Scientist: The target is a phage tail assembly protein, or possibly one domain of it, and the binder is a helical minibinder of 85 residues.

The target sequence is: MPEKIVKLSRKYEFPGGDPFDEVRLRPPTYKEIFMDGIGEPRETHLVAGQPMVVTHYEAIDRHLINICQSPRYDALSALEAHDAIDVAEAVCDFFMRQPELHKPST

The starting binder is: GLFMDLFERFGKRPNRWRALLQAMEVALGIIEESKEPKAEKREIVADILRALDRLEEYADEWDEDVRRYYERVRRRAERLWERLQ

Structure prediction before any mutation:
Amino acid sequence: MPEKIVKLSRKYEFPGGDPFDEVRLRPPTYKEIFMDGIGEPRETHLVAGQPMVVTHYEAIDRHLINICQSPRYDALSALEAHDAIDVAEAVCDFFMRQPELHKPST
Amino acid sequence: GLFMDLFERFGKRPNRWRALLQAMEVALGIIEESKEPKAEKREIVADILRALDRLEEYADEWDEDVRRYYERVRRRAERLWERLQ
């Protein structure tokens, strides 16, 4: 699974680092998910026939401590809400089951 | 039910209280708009209220934000319960 680049809505500055306009994340590992017990950040249930999504933001943050490659994790404190949510979505995307891959016909 | 199951899995962990309350809040919004039979909606709201009762057992450990969120969710659940009678 490749790293993810989250493009931010603006350029941010944070003391002790270069300005940044993207966040680079590596995939979480088996150790982080299961052995450290961080787990999956999102689960879906049915309520009255409709999907209800439970997002564990504490788990997202614990993953970010480990997987944020650039900028430094501490620099994420500067993000405005919508950019912070975009980063959170990218963390959750590592856990989504992808559609079955169709091998190219060549 | 689902919410008592979520409580047993997560509701004893302080770092999961906000997520559990958020799940209940989302569910209440779904039930408020749902066309399912009243009896089914009542069962789900009753399950939420039971889970809230269990979560309240940890009230002396809550910070102010969790307490306010709990009170908001509880009030909404109680209003919906009354509407479904």

What does the site look like?

Colleague: It centres on strands carrying the target's E43, H45, V47, M52 and H56, with A48 in a loop and E58 and R62 on a nearby helix. It therefore offers both nonpolar surface and charged groups. All the structures and binding effects here are computed predictions, with no laboratory measurement behind them.

Scientist: Each design is made from the incumbent, the best binder so far, and compared with it. What happens with L2→I + A23→I?

Colleague: The pair is expected to leave affinity about the same, so the starting binder stays. Binder position 2 still rests against the target's H45, while I23 extends beyond the target's M52 to V54 and H56. The pose shifts: the binder's R13 gains a salt bridge to the target's E43, but its R16 loses one to E58, and its F3 leaves the target's V47 and M52. These gains and losses may cancel.

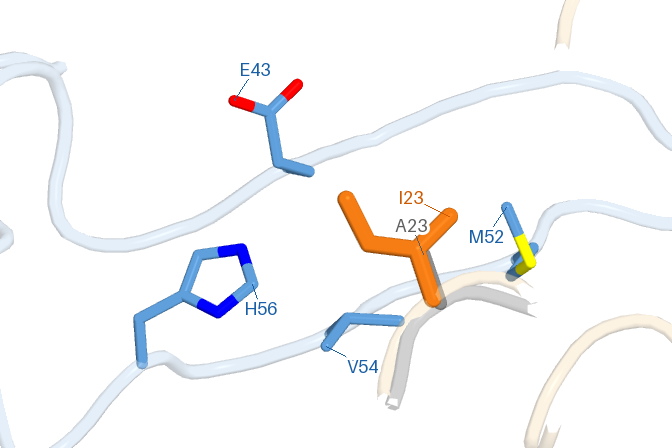
A23→I near target E43, M52, V54 and H56, with the old binder laid onto the new pose; close-ups show the old side chain in gray, the new in orange and target residues in blue. Only one of the repeated predictions is pictured each time, with dashes for its possible hydrogen bonds; a bond that most other predictions lack is treated as absent in the text.

Scientist: What about A27→Y, in the binder's second helix?

Colleague: It is expected to reduce affinity sharply. The alanine's methyl group sits against the target's V47, and with tyrosine there is no reliable bound arrangement. The space is probably too tight for an aromatic ring.

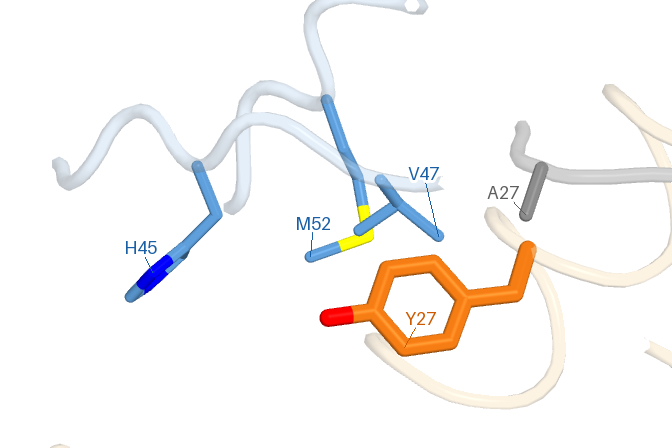
A27→Y with target H45, V47 and M52.

Scientist: And R16→M, earlier in that helix?

Colleague: A reduction in affinity is expected. Arginine forms a salt bridge with the target's E58, whereas the methionine design cannot be placed with confidence. Methionine is also long and flexible but has no charge, which suggests that the charge pairing matters.

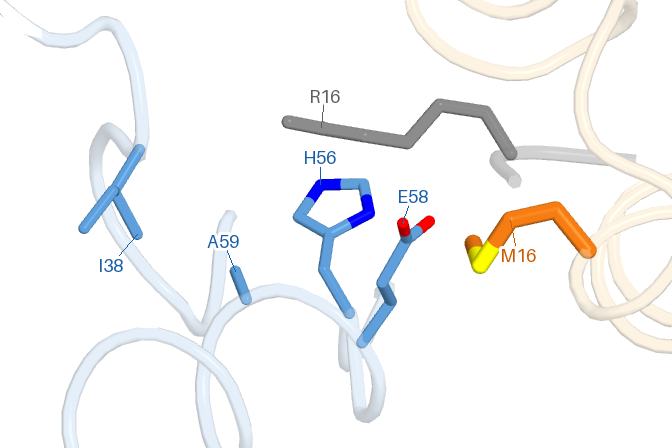
R16→M with target I38, H56, E58 and A59.

Scientist: How does L6→D fare in the first helix?

Colleague: This substitution is expected to reduce affinity greatly. Leucine only grazes the target's E43, H45 and M52, yet aspartate leaves the docking uncertain. A negative charge near E43 may be repelled, and leucine may also support the binder's own helical packing.

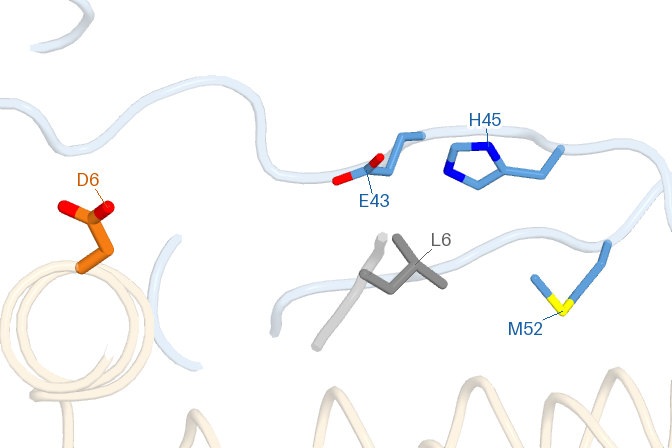
L6→D laid onto the earlier design's pose, with target E43, H45 and M52.

Scientist: What does Q22→L do in the second helix?

Colleague: Predicted affinity hardly moves, and the incumbent stays. Glutamine brushes the target's T55 and Y57, while leucine finds no consistent partner, so its nonpolar surface seems to go unused. The binder also loses contact from F3 to the target's V47 and from A23 to the target's M52, without evident cost.

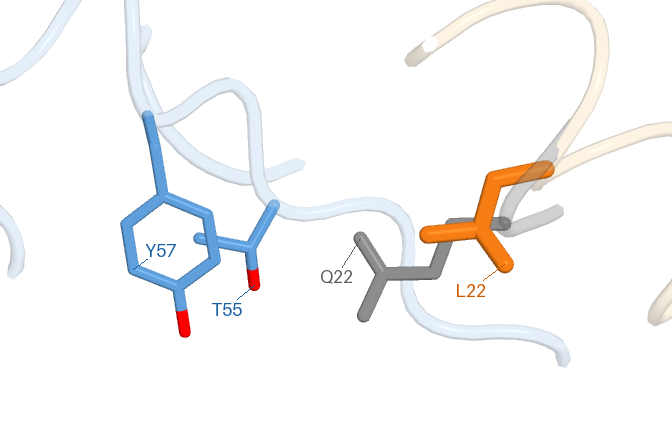
Q22→L with target T55 and Y57.

Scientist: Back at binder position 6, what about L6→V?

Colleague: Valine is expected to reduce affinity. Leucine's light contact with the target's E43, H45 and M52 gives way to a poorly defined complex. Being nonpolar is apparently insufficient here: valine is shorter, and its branching close to the backbone suits a helix less well.

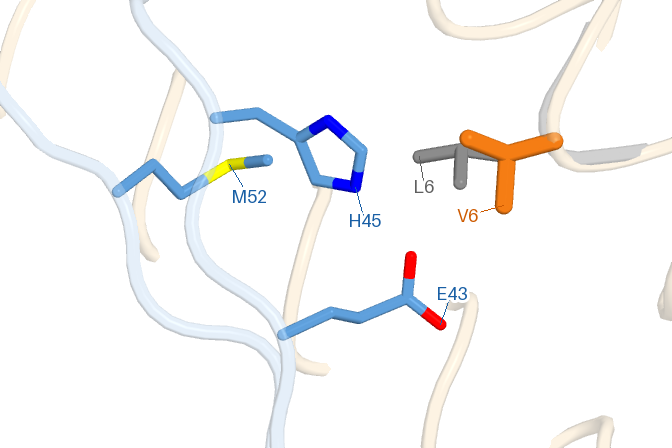
L6→V laid onto the earlier design's pose, with target E43, H45 and M52.

Scientist: And I30→R, in the second helix?

Colleague: That is expected to reduce affinity. Isoleucine lies against the target's Q50 and M52, and with arginine no dependable pose emerges. A long, charged side chain is probably a poor replacement for compact hydrocarbon beside methionine.

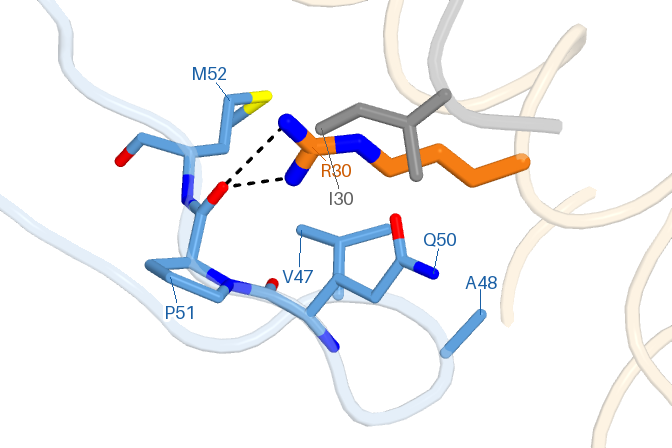
I30→R with target V47, A48, Q50, P51 and M52.

Scientist: What follows from F3→Y, in the first helix?

Colleague: A large reduction in affinity is expected. Phenylalanine covers the target's V47 and M52, but the tyrosine design has no trustworthy placement. The only addition is a hydroxyl group, which may lack room or a hydrogen-bond partner on this nonpolar patch.

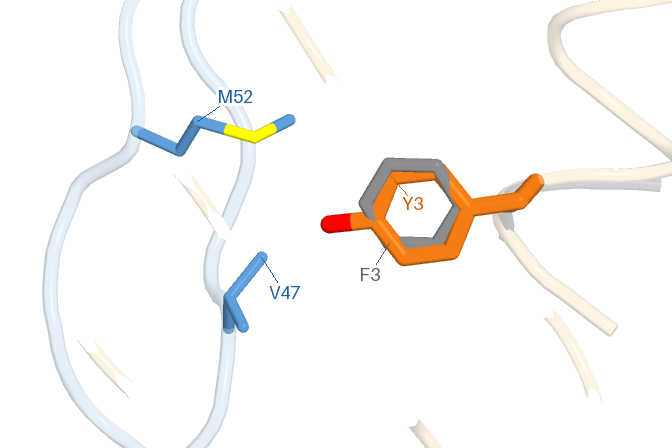
F3→Y laid onto the earlier design's pose, with target V47 and M52.

Scientist: What about G11→A, in the loop after that helix?

Colleague: Affinity is expected to hold steady. Neither residue keeps in contact with the target, and the loop seems to tolerate the extra methyl group. The starting binder remains the incumbent.

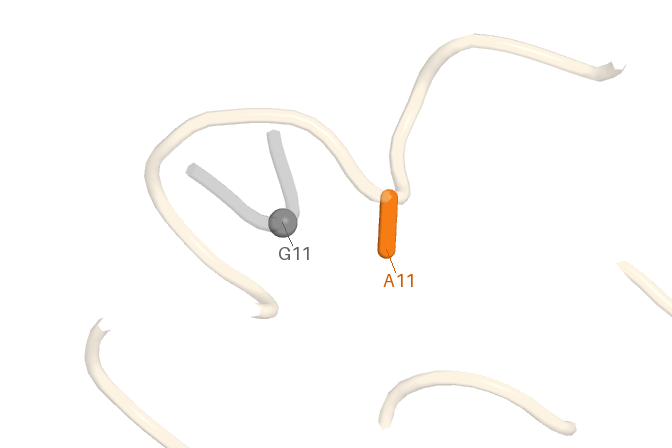
G11→A, with no target residue close enough to be drawn.

Scientist: How does A19→T fare in the second helix?

Colleague: It is expected to enhance affinity, and this design becomes the incumbent. Alanine only skims the target's V54, T55 and H56, whereas threonine settles against H56. The somewhat larger side chain plausibly fills a gap beside the histidine ring.

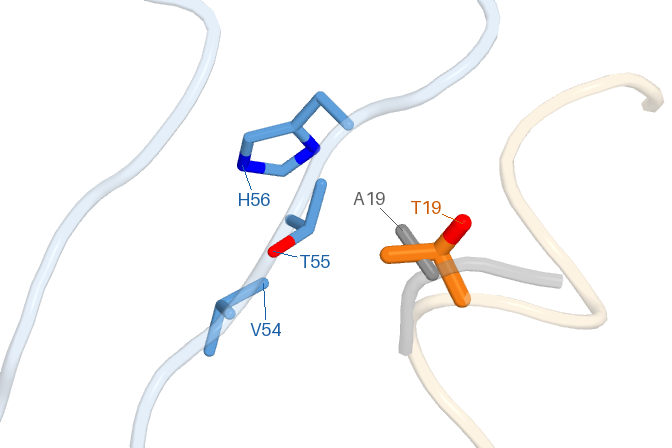
A19→T with target V54, T55 and H56.

Scientist: With T19 carried forward, what does E36→V do?

Colleague: No real change in affinity is expected, so it is not kept. Both side chains reach from a binder loop to the target's A48, a contact that appears to accept either charged or nonpolar residues.

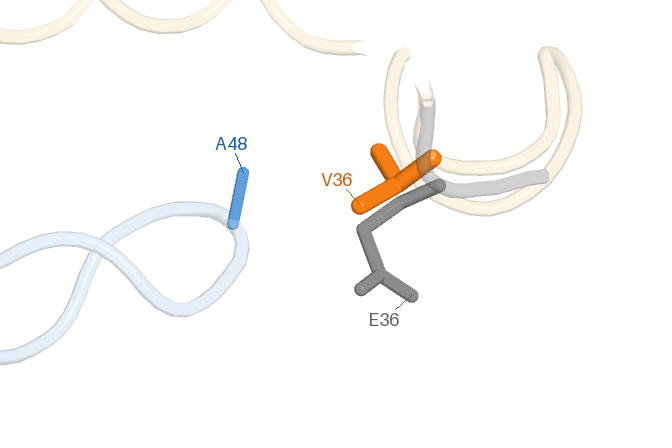
E36→V with target A48.

Scientist: And L2→F, near the start of the binder?

Colleague: Phenylalanine is expected to reduce affinity. Like leucine, it meets the target's H45, but the surrounding contacts change. The target's M52 gains the binder's A27 and loses its A23, while the binder's F3 comes off the target's V47. The bulky ring may disturb its neighbours' fit, although Q22→L loses the same contacts without a penalty.

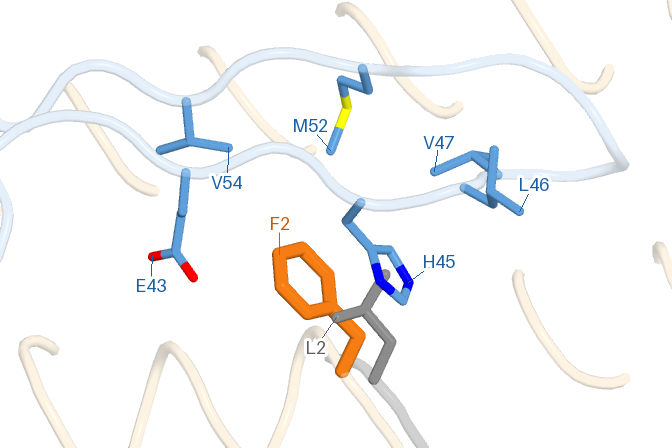
L2→F with target E43, H45, L46, V47, M52 and V54.

Scientist: What happens with A27→V?

Colleague: Expected affinity is greatly reduced. Alanine fits against the target's V47, while valine leaves the binder without a credible pose. Together with the tyrosine result, this suggests that even a modest increase in bulk is too much here.

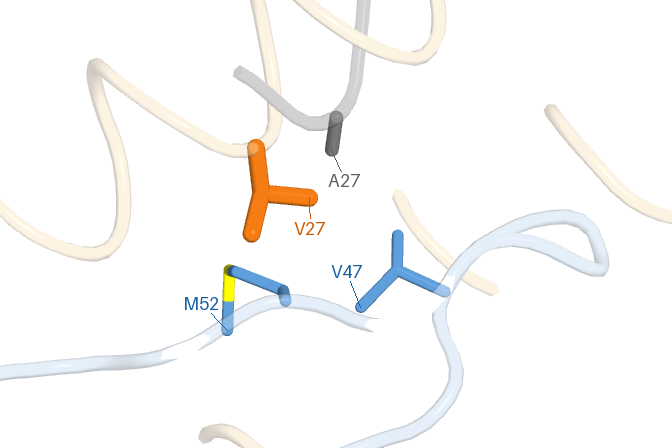
A27→V with target V47 and M52.

Scientist: What about N15→G, near the start of the second helix?

Colleague: This is expected to enhance affinity, so G15 joins T19 in the incumbent. Asparagine lies against the target's E58 and hydrogen-bonds to it, while glycine scarcely reaches it. The binder's F3 also loses the target's V47, and its R16 comes near the target's similarly charged R62. These contacts do not explain the gain.

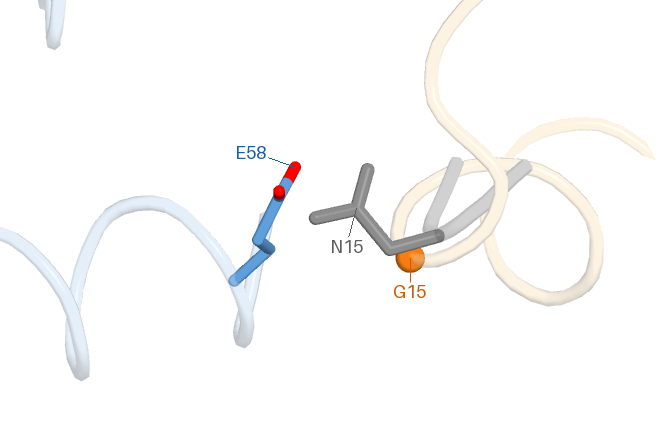
N15→G with target E58.

Scientist: How does R13→K fare, in the preceding loop?

Colleague: It is expected to leave affinity much as it is, and arginine stays. The binder's R13 forms a salt bridge with the target's E58 but also sits near its positive R62. Lysine keeps neither interaction, so the lost attraction and relieved repulsion may balance. Elsewhere, the binder's F3 regains the target's V47, and its R16 trades packing against E58 for a hydrogen bond to the target's backbone at I38.

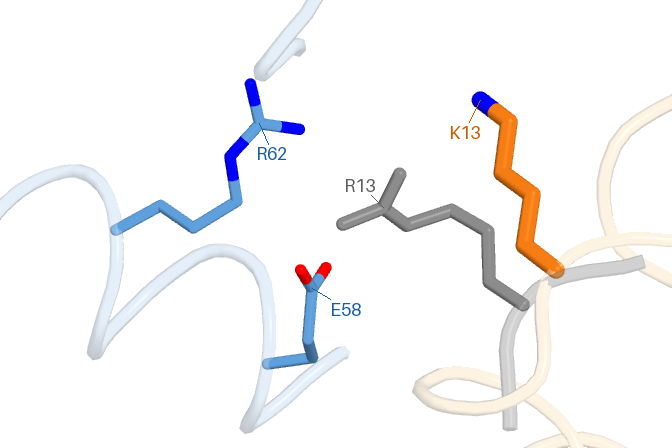
R13→K with target E58 and R62.

Scientist: And E36→M?

Colleague: Predicted affinity is essentially unchanged, as is the incumbent. Methionine touches the target's A48 as glutamate does, again suggesting a tolerant position. The binder's I44 loses contact with A48, while its R16 gains a hydrogen bond to the backbone of the target's I38.

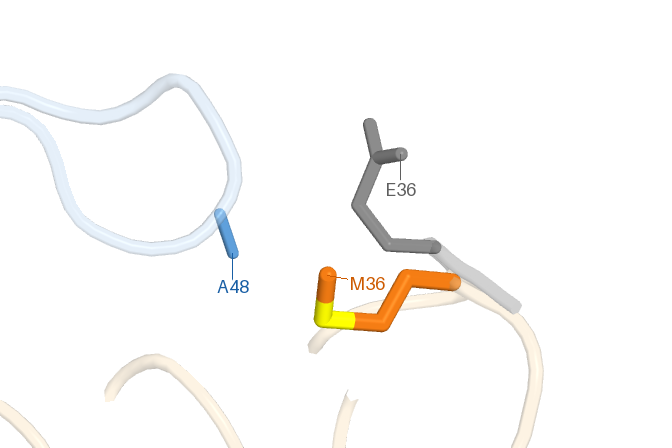
E36→M with target A48.

Scientist: What does L6→T do?

Colleague: Threonine is expected to reduce affinity severely. Leucine lightly touches the target's E43 and H45, whereas threonine makes no lasting contact. The binder's F10, R16 and A23 lose interactions with the target's E43, H56 and M52, respectively, despite new contacts at the target's A59 and R62. Aspartate, valine and threonine are all smaller than leucine and less favourable in a helix, so L6 may brace the surface that its neighbours present.

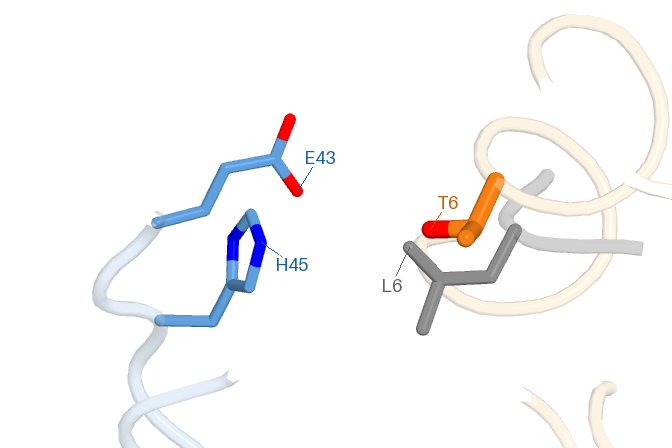
L6→T with target E43 and H45.

Scientist: What happens with L2→V + E36→V?

Colleague: Together they are expected to enhance affinity, and both enter the incumbent. The valines retain their predecessors' contacts, V2 with the target's H45 and V36 with its A48. The binder's F3 regains the target's V47, while its I31 leaves V47 and its F10 leaves the target's E43. A smaller residue at position 2 might let F3 settle better. However, L2→V never appears alone, and E36→V alone is neutral on an earlier incumbent, so neither can take the credit separately.

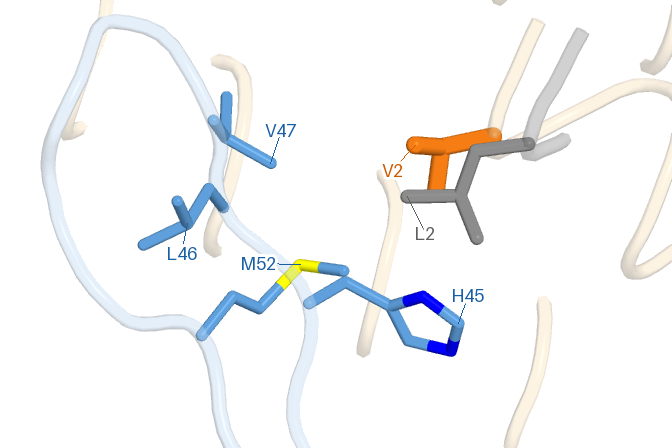
L2→V with target H45, L46, V47 and M52.

Scientist: Which design is best overall?

Colleague: The one carrying L2→V + N15→G + A19→T + E36→V, a combination expected to enhance affinity greatly over the start. Its interface is predicted with confidence.

Its sequence is: GVFMDLFERFGKRPGRWRTLLQAMEVALGIIEESKVPKAEKREIVADILRALDRLEEYADEWDEDVRRYYERVRRRAERLWERLQ

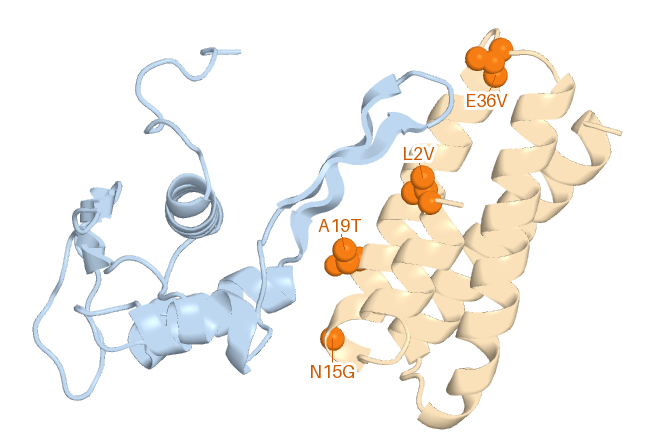
The whole final complex, with the target in pale blue, the binder in pale orange and the side chains that differ from the start as orange spheres.

Scientist: So what does this target want from a binder?

Colleague: The predictions favor a closely fitted nonpolar surface over the target's V47 and M52, supplied by the binder's F3, A23, V26, A27, I30 and I44. Among the variants compared, that means phenylalanine at 3, a small alanine at 27 and an uncharged isoleucine at 30. Leucine is preferred at binder position 6, despite its slight contact with the target.

Around that patch, they favor threonine at binder position 19 against the target's H56, and arginine at 16 paired with the target's E58. The binder's F10 also meets H56, and its R9 pairs with the target's E43, though neither is varied. Glycine is preferred at 15 for reasons the contacts leave open, and valines at 2 and 36 are favored as a pair.

The things to avoid on the binder are an aromatic ring at 2, a hydroxyl on the ring at 3, smaller or polar residues at 6, loss of the charge at 16, extra bulk at 27 and a long, charged side chain at 30.